# Tuning a minibinder against an archaeal DUF3368 protein

The target is a DUF3368 domain-containing protein from Archaea, possibly one domain of it: MIVSNSTPLIALSRINRLGLLKEYFTGIYIPREVYREVVEYGGDLAGAKEVKDAGWIKIGKTKDNLGVEILMRSVDRGEAEAIILGKENNADLLLIDDKEGREIAEGLGVKISGTLGVLLLAAKDNKINLKDSLDNLIASGFRLSKEEYDKLVRGAAEGHR

The starting design is a 63-residue minibinder: MARRFRVRSSSKFSPFEIKAAQKIAEFLFEAYLRSDDPEDRKEYARILESGDPEEYLKFWRRF

Here is the predicted structure of the unmutated complex.
């Protein structure tokens, strides 16, 4: 079971790469609040149509409502629900980009990755050019430090299109 | 050029996790060759010498 937060869905949709999640994962579960954030509140923004139309994205329900409320002291409801959904189901992976949310999830024993982790694997599988995808991601508003950008480009370099 | 660094087999990891670890090993080898930062080179070399799928996956999970 793979769980995702809103940010990886939106970020990949903005660069027309949401389909990478289908290629790597049989199915993705999102909490109801994440669906609401991306699809219902998203209107015509990137990710709204793509996630709504993705039959391979399923809604999961959280059971530990107290746990969600406790985490909301530190993160928003969508992140709190994604972390709790991952914990409750012993998810194989939670896709999450926000630093505080990632730290909380790791502290609960939930394995994480993010938008950049998906792109890194896709680049090493020759499905994308990593530099081009990172440049598009930055242009769409995704925050990436120069140090992290340089490290990713170095590891992806050599002999690729 | 040798593009394969050792990734120890283990039934503890899914086929996806082993494939991901192999791709991270390739990434780390290229990053090691191109990095001038001594601390980064030391970390990359340590992970590559380990051959441990868990060490490769821990590195990947940073992203």
């Amino acid at each position: 079971m793979i769980v995702s937060n809103s940010t990886p869905l939106i970020a990949l949709s903005r660069i027309n790469r949401l389909g990478l999640l289908k290629e790597y994962f049989t199915g993705i579960y999102i909490p109801r609040e994440v669906y609401r954030e991306v699809v219902e509140y998203g209107g015509d923004l990137a990710g709204a149509k793509e996630v709504k139309d993705a039959g391979w994205i399923k809604i999961g329900k959280t059971k530990d409502n107290l746990g969600v409320e406790i985490l909301m002291r530190s993160v928003d409801r969508g992140e709190a629900e994604a972390i709790i959904l991952g914990k409750e189901n012993n998810a194989d992976l939670l896709l999450i980009d926000d630093k505080e949310g990632r730290e909380i999830a790791e502290g609960l024993g939930v394995k994480i990755s993010g938008t950049l982790g998906v792109l890194l694997l896709a680049a090493k599988d020759n499905k994308i050019n990593l530099k081009d995808s990172l440049d598009n991601l930055i242009a769409s508003g995704f925050r990436l430090s120069k140090e992290e950008y340089d490290k990713l480009v170095r590891g992806a370099a050599e002999g690729h299109r | 050029m040798a593009r394969r660094f050792r990734v120890r087999s283990s039934s503890k990891f899914s086929p996806f996790e082993i494939k991901a670890a192999q791709k991270i090993a390739e990434f780390l080898f290229e990053a090691y060759l191109r990095s001038d930062d001594p601390e980064d080179r030391k970390e990359y070399a340590r992970i590559l010498e380990s051959g441990d799928p868990e060490e490769y996956l821990k590195f990947w999970r940073r992203f």

The site centres on a target helix carrying Leu116, Gly117, Leu120 and Leu121. Target Tyr24, Phe25, Leu93 and Leu152 extend this nonpolar surface, and Arg102, Lys111, Asp125 and Lys151 bring charges to its rim. The binder meets it mainly through helix 1, the end of helix 3 and the terminal Phe63.

All structures and outcomes here come from computation, and no experiment backs them. Each round mutates the template, meaning the best binder design so far, and only an improved variant replaces it.

## The rim and the binder's loops

Round 1 changes Glu17 to Gln in helix 1, where the glutamate forms a salt bridge with target Lys111. Predicted affinity is lower. Gln17 finds no lasting partner, and since the two side chains are similar in size, the missing charge is the likely cause.

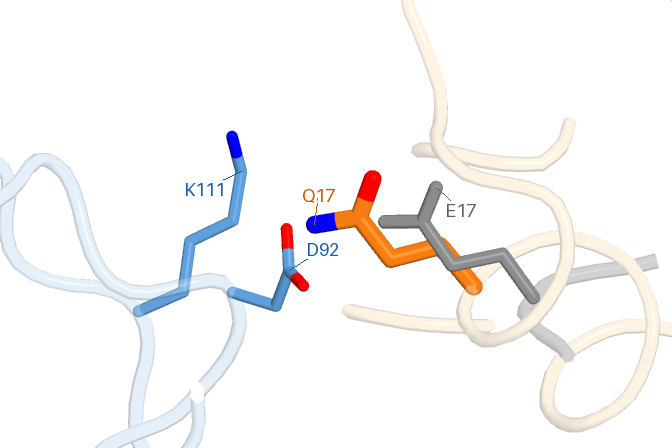
Glu17 to Gln, with the old side chain in gray, the new one in orange, and target Asp92 and Lys111 in blue. These views use one predicted model apiece and draw its polar contacts as dashes; the description keeps to bonds found in a majority of the models.

Round 2 combines Arg4 to Lys and Ser14 to Asn, both in loops, with Pro53 to Val in helix 3. None of the original residues holds a contact with the target. The set is predicted to be tolerated, without gain, so it is not kept. The replacements make no lasting contacts either, which probably explains the indifference.

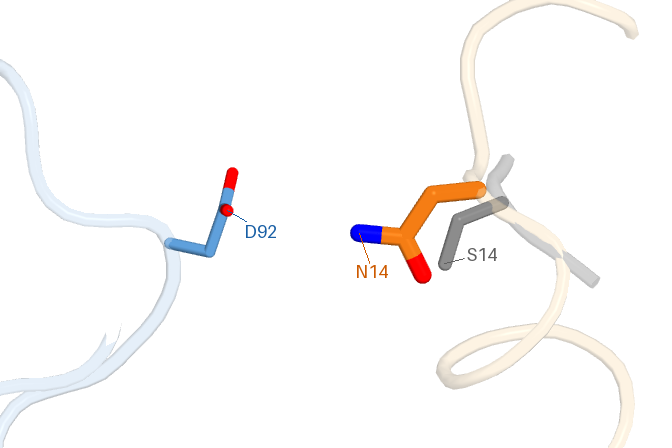
Ser14 to Asn, shown with target Asp92.

## The binder's C terminus and the edge near target Lys151

Round 3 brings Arg34 to Trp, Arg61 to Trp and Phe63 to Arg. Arg34, in helix 1, lies against target Arg154 and Ala157. Arg61, in helix 3, touches target Lys111 and Ile112, and its backbone hydrogen-bonds to target Arg102. Phe63 nestles among target Leu116, Leu120, Glu148 and Leu152, with backbone-to-backbone hydrogen bonds to Gly114, Leu116 and Gly117.

The variant is a far poorer predicted binder and cannot be placed reliably on the target. Putting a charge among the target's leucines is a plausible cause, although the tryptophans may share the blame.

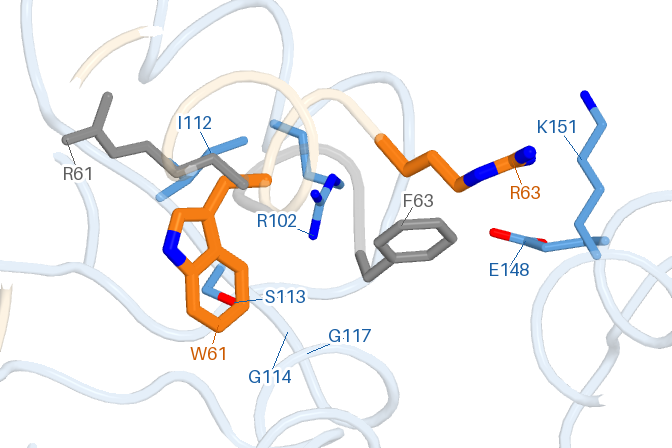
Phe63 to Arg and Arg61 to Trp, overlaid on the template's pose, with target residues including Arg102, Ile112 and Glu148.

In round 4, Ala31 to Val enlarges a helix 1 residue that only grazes target Arg154 and Gly155. The mutation is predicted to be damaging. Val31 reaches target Lys151, which gains a hydrogen bond from binder Tyr44 but loses its salt bridge with binder Asp40. Binder Phe63 also loses its bond to target Gly114. The branched side chain seems to disturb more than it adds.

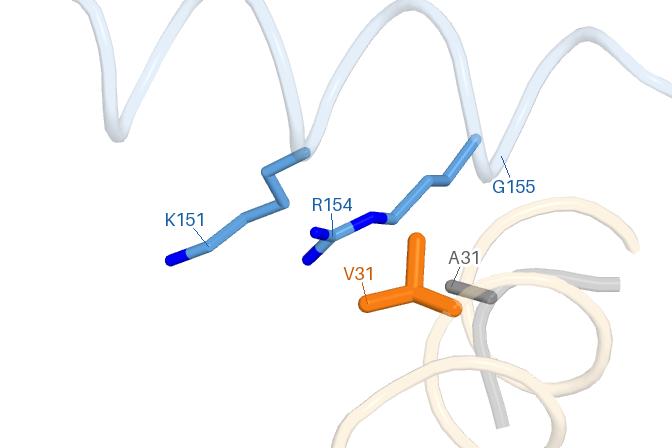
Ala31 to Val, beside target Lys151, Arg154 and Gly155.

Round 5 changes Asp40 to Tyr, replacing the helix 2 partner of target Lys151. The result is a poorer predicted binder. Tyr40 rests against the lysine and binder Glu43 takes over the salt bridge, but binder Glu30 and Arg34 lose their packing around target Arg154, Gly155 and Ala157. The new arrangement apparently does not make up for the old.

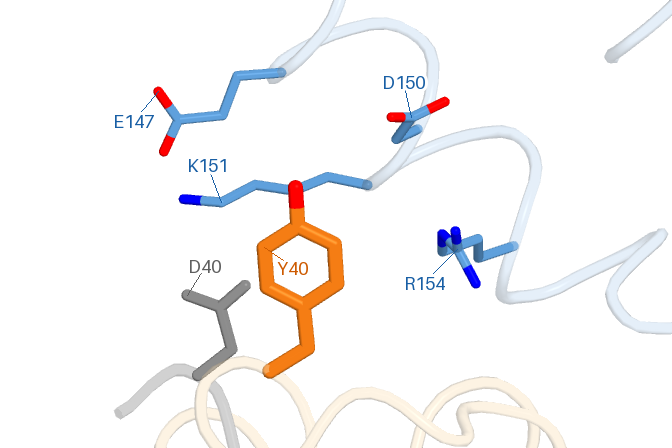
Asp40 to Tyr, with target Glu147, Asp150, Lys151 and Arg154.

Round 6 makes Trp60 to Met, Arg62 to Glu and Phe63 to Gln. Trp60, in helix 3, covers target Leu93, Ser113, Gly117 and Leu121 and hydrogen-bonds to the Gly117 backbone. The backbone of Arg62 bonds to target Arg102, while Phe63 occupies its leucine-lined hollow.

Predicted affinity is far lower, and no trustworthy bound arrangement emerges. Losing both aromatic rings probably removes much of the nonpolar packing, though the individual effects cannot be separated.

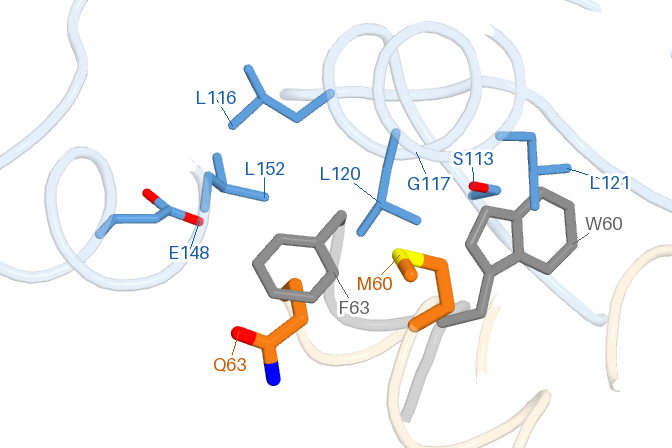
Phe63 to Gln and Trp60 to Met, overlaid on the template's pose, with target residues including Leu116, Leu120, Leu121 and Leu152.

## The binder's N terminus and its helical face

Round 7 changes Arg3 to Leu, at a loop position with no stable target contact. Predicted affinity is higher, and this variant becomes the template. Leu3 does not engage the target either, so the contacts leave the gain unexplained.

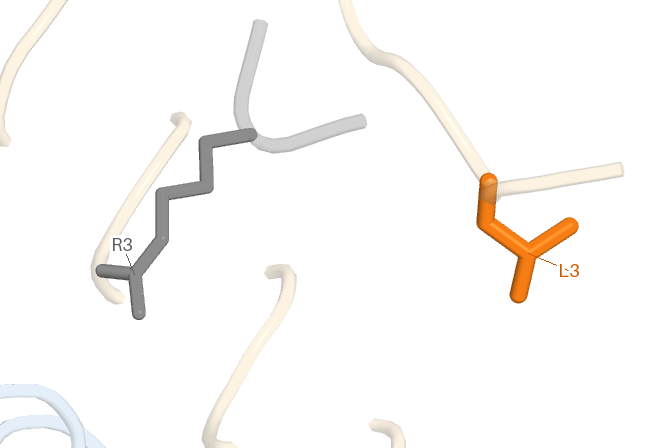
Arg3 to Leu, with the earlier binder overlaid on the variant's pose and no target residue near enough to draw.

Round 8 combines Phe27 to Val, Arg34 to Asn and Phe63 to Tyr. Phe27, in helix 1, spans target Leu120, Lys124, Leu152 and Gly155. Arg34 leans on target Arg154 and Ala157, and Phe63 sits in its hollow.

Together they are predicted to be severely damaging. Val27 retains only target Lys124. Asn34 hydrogen-bonds to the backbone of target Gly155, and Tyr63 keeps the ring's packing while bonding to target Glu148. The shrunken contact at position 27 is the leading suspect, but it is not tested alone.

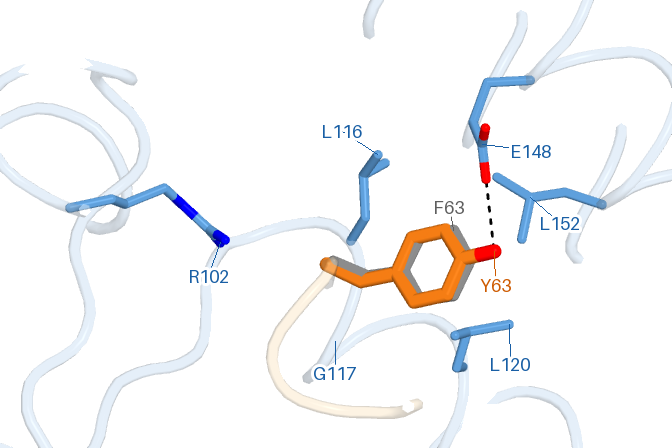
Phe63 to Tyr, among target Arg102, Leu116, Gly117, Leu120, Glu148 and Leu152.

In round 9, Asp40 to Ser puts a small neutral residue in place of the acid paired with target Lys151. Predicted affinity is lower. Ser40 has no lasting hold on the target. With both a large and a small neutral replacement faring worse, charge appears to matter here.

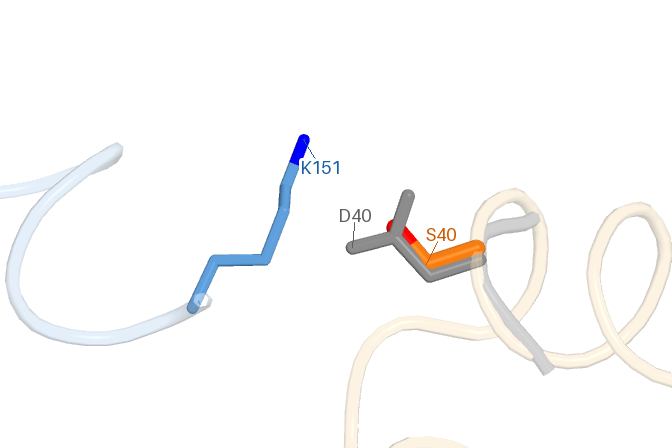
Asp40 to Ser, shown with target Lys151.

Round 10 combines Lys23 to Arg, Arg34 to Asn and Arg61 to Ser. Lys23, in helix 1, touches target Lys124 and forms a salt bridge with Asp125. Arg34 lies on target Arg154 and Ala157, and Arg61 touches target Ile112 while holding its positive charge close to Lys111.

This is a better predicted binder, and all three mutations enter the template. Arg23 preserves the salt bridge, and Asn34 hydrogen-bonds to the backbone of target Arg154. Ser61 keeps the contact with target Ile112 and the backbone bond to Arg102, without crowding Lys111 with a like charge. Reduced repulsion and the new hydrogen bond may both help, but no single mutation can claim the gain.

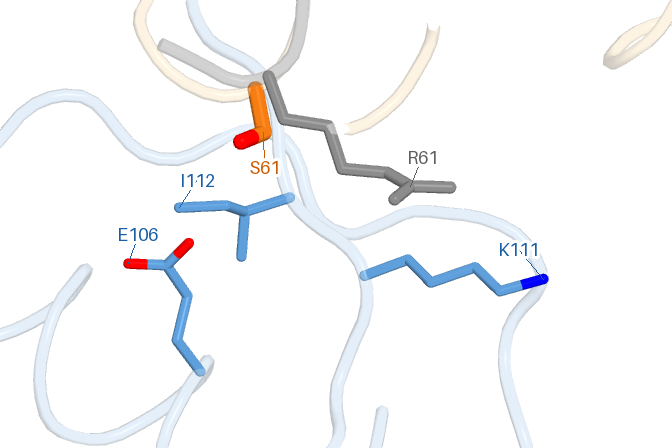
Arg61 to Ser, with target Glu106, Lys111 and Ile112.

## The aromatic core and its surroundings

Round 11 makes Phe27 to Ala, Trp60 to Leu and Arg62 to Glu. The two rings cover the surface around target Leu120 and Leu121, and the Arg62 backbone bonds to target Arg102. Predicted affinity is far lower, and the complex is too uncertain for contacts to be read. Shrinking both rings may leave the core underfilled, and the charge reversal could also contribute.

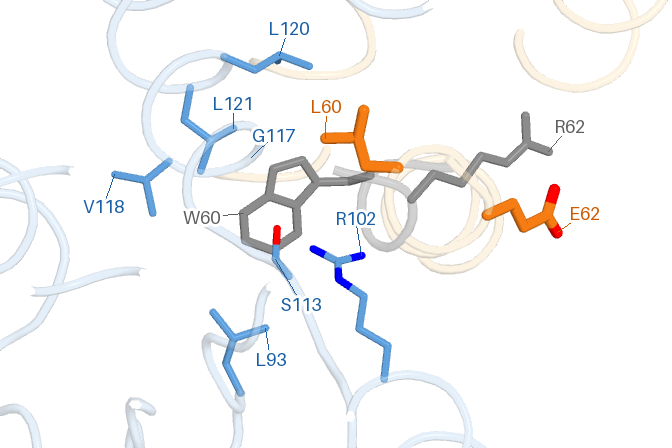
Trp60 to Leu and Arg62 to Glu, overlaid on the template's pose, with target residues including Leu93, Arg102 and Leu121.

Round 12 brings Phe27 to Tyr, Glu30 to Trp and Phe63 to Tyr. Both phenylalanines touch target Leu120 and Leu152, while Glu30, in helix 1, meets target Gly155 and Ala157 and pairs with Arg161.

Predicted affinity is about the same, and the template stays. Tyr27 holds target Leu120 and Lys124, Trp30 lies against target Ala123, Lys124 and Ala156, and Tyr63 adds a hydrogen bond to target Glu148. The binder shifts, moving its Phe16 toward target Ile2 and Asp92. Retaining aromatic rings may let gains and losses balance.

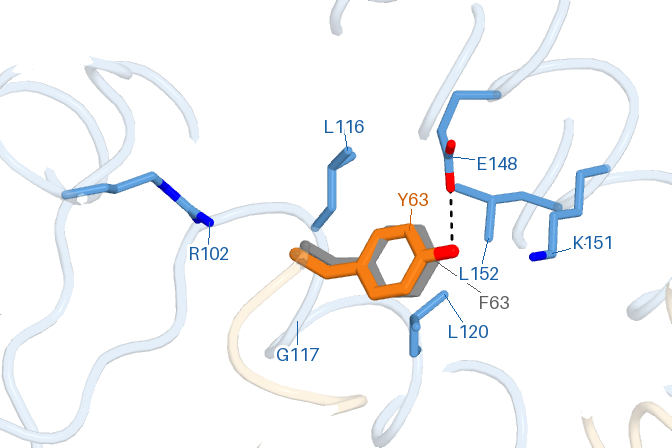
Phe63 to Tyr, with target residues including Leu116, Leu120, Glu148 and Lys151.

Round 13 changes Asp37 to Tyr, at a loop position without a regular target partner. The mutation is predicted to be tolerated but brings no advantage and is left behind. Tyr37 merely brushes target Asp150 and Arg154, and binder Asp36 gains a salt bridge with that arginine. Such peripheral contacts may be too exposed to water to add much.

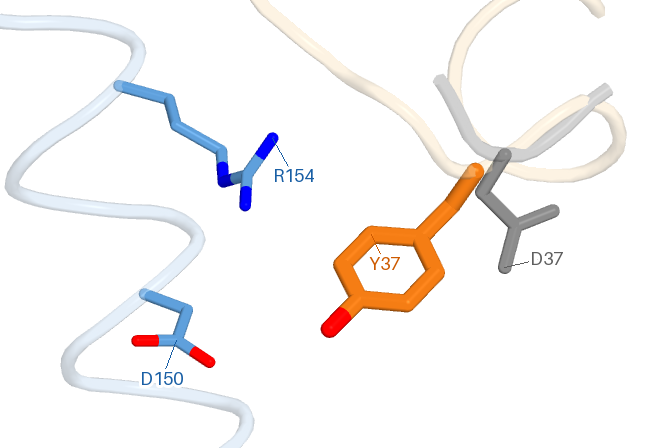
Asp37 to Tyr, near target Asp150 and Arg154.

Round 14 joins Glu17 to Gln, Phe27 to Asp and Trp60 to Leu, replacing the partner of target Lys111 and the rings over target Leu120 and Leu121. The variant is a poorer predicted binder. Gln17 hydrogen-bonds to the backbone of target Asp92, Asp27 touches only target Leu120, and Leu60 meets target Ser113 and Leu121. Gln17 is unfavorable alone in round 1, and an acid on a leucine surface may add to the cost.

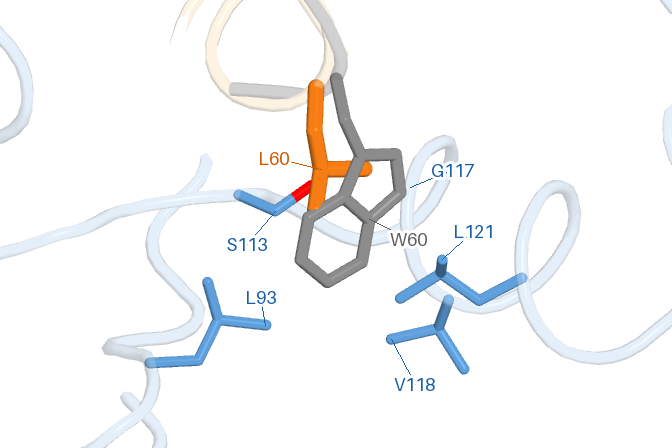
Trp60 to Leu, with target Leu93, Ser113, Gly117, Val118 and Leu121.

Round 15 isolates Trp60 to Leu, removing the ring that covers target Leu93, Ser113, Gly117 and Leu121 and bonds to the Gly117 backbone. Predicted affinity is essentially unchanged, so the template keeps Trp60. Leu60 covers the same residues, and its backbone hydrogen-bonds to target Ser113. A smaller hydrophobic residue appears sufficient, which suggests that the losses in rounds 11 and 14 depend on the accompanying mutations.

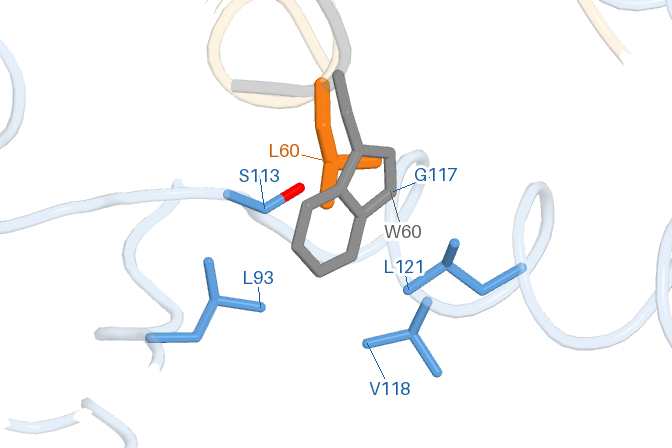
Trp60 to Leu as a single mutation, among target Leu93, Ser113, Gly117, Val118 and Leu121.

## Helix 1 and the terminal ring

In round 16, Ile24 to Val trims one carbon from a helix 1 residue resting on target Leu120. The mutation is predicted to be severely damaging. Val24 touches both target Leu120 and Leu121, but the whole binder shifts: its Phe16 leaves target Leu121, and its Phe27 leaves target Leu152. Isoleucine may act as a spacer that seats the helix, so a residue can gain a neighbor while the interface suffers.

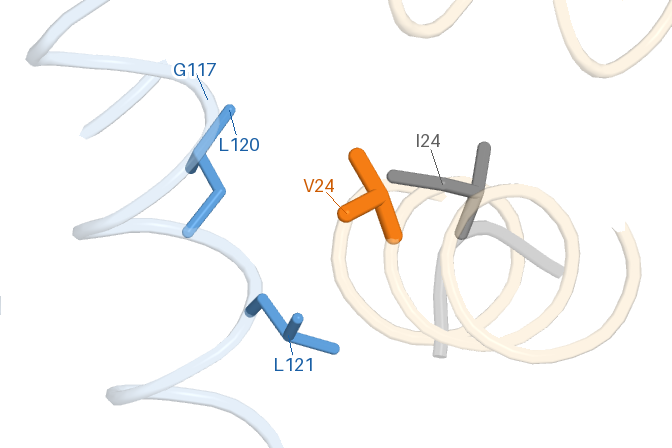
Ile24 to Val, beside target Gly117, Leu120 and Leu121.

Round 17 changes Leu33 to Gln, at a helix 1 position with no sustained target contact. The mutation is predicted to be advantageous and joins the template. Gln33 also stays out of the interface, so contacts offer no explanation. A polar side chain may simply suit this part of the binder better.

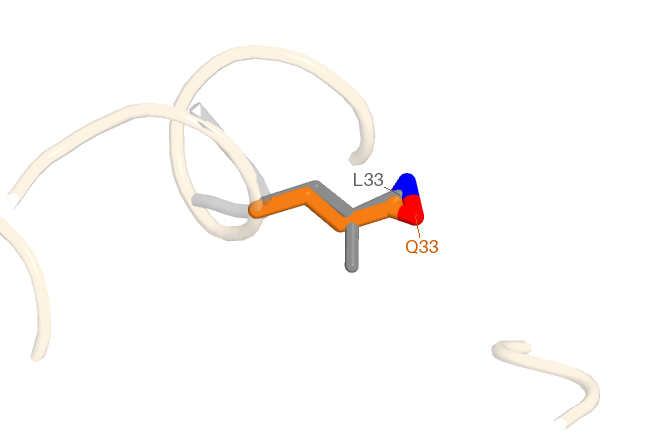
Leu33 to Gln, with no target residue close enough to show.

Round 18 makes Phe63 to Tyr alone, at the ring held among target Leu116, Leu120, Glu148 and Leu152. The variant is an equally good predicted binder, or nearly so, and Phe63 stays. Tyr63 preserves the backbone hydrogen bonds and leucine contacts, though here it does not engage target Glu148. The ring and backbone seem to do the work, making tyrosine an unlikely sole cause of the loss in round 8.

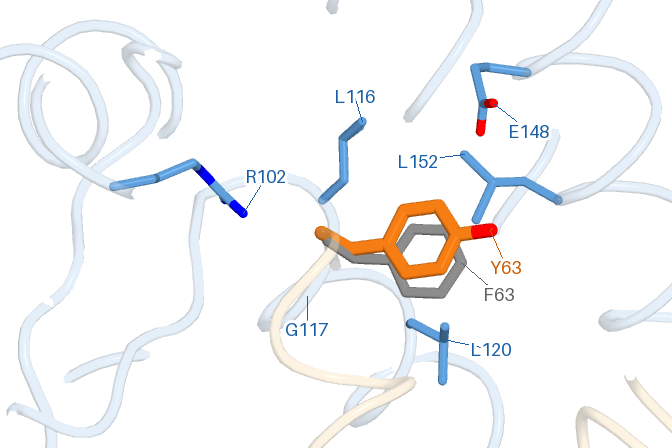
Phe63 to Tyr as a single mutation, with target Arg102, Leu116, Gly117, Leu120, Glu148 and Leu152.

Round 19 changes Phe16 to Gln in helix 1, where the ring lies against target Tyr24, Phe25 and Leu121. Predicted affinity is lower. Gln16 makes no lasting contact, probably because a flexible polar amide is a poor match for this aromatic, oily patch.

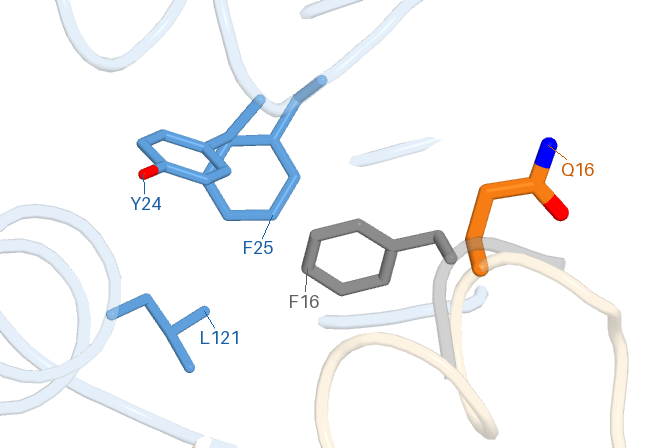
Phe16 to Gln, with target Tyr24, Phe25 and Leu121.

## The interface as a whole

The best design carries Arg3 to Leu, Lys23 to Arg, Leu33 to Gln, Arg34 to Asn and Arg61 to Ser. It is a far better predicted binder than the starting design, and its interface is modelled with confidence.

Its sequence is: MALRFRVRSSSKFSPFEIKAAQRIAEFLFEAYQNSDDPEDRKEYARILESGDPEEYLKFWSRF

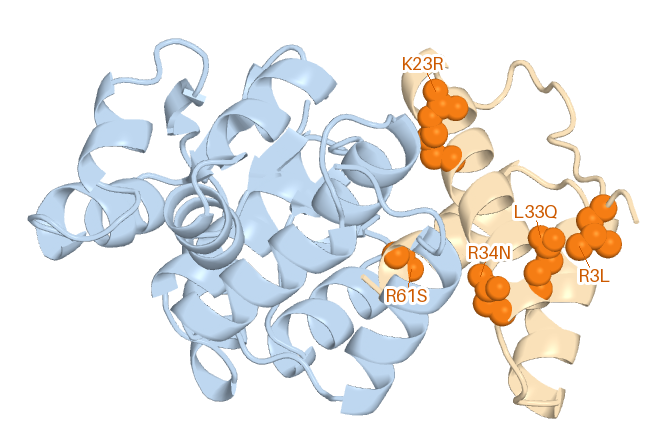
The final complex, with the target in pale blue, the binder in pale orange and the side chains that differ from the start as orange spheres.

The predictions favor a binder that covers the target's nonpolar surface with positions 16, 24, 27, 60 and 63. They prefer phenylalanine to a polar residue at 16, and strongly prefer isoleucine to valine at 24. Position 27 appears to want an aromatic ring, although that evidence comes only from combined mutations. Position 60 accepts tryptophan or leucine. Position 63 accepts phenylalanine or tyrosine, with its backbone bonded to target Arg102, Gly114, Leu116 and Gly117.

At the rim, the predictions favor complementary charges: an acid at binder position 17 for target Lys111, and a base at 23 for target Asp125. Binder Asp40 outperforms both neutral replacements, although its bridge to target Lys151 is not a stable feature of the final model. Binder Arg23, Asn34 and Ser61 are favored as a set, and Leu3 and Gln33 help without lasting target contacts.

The changes to avoid, by these predictions, are neutralizing binder Glu17 or Asp40, enlarging Ala31 to valine, shortening Ile24, and making Phe16 polar. Every combination that removes the ring at position 27 or 63 also lowers predicted affinity.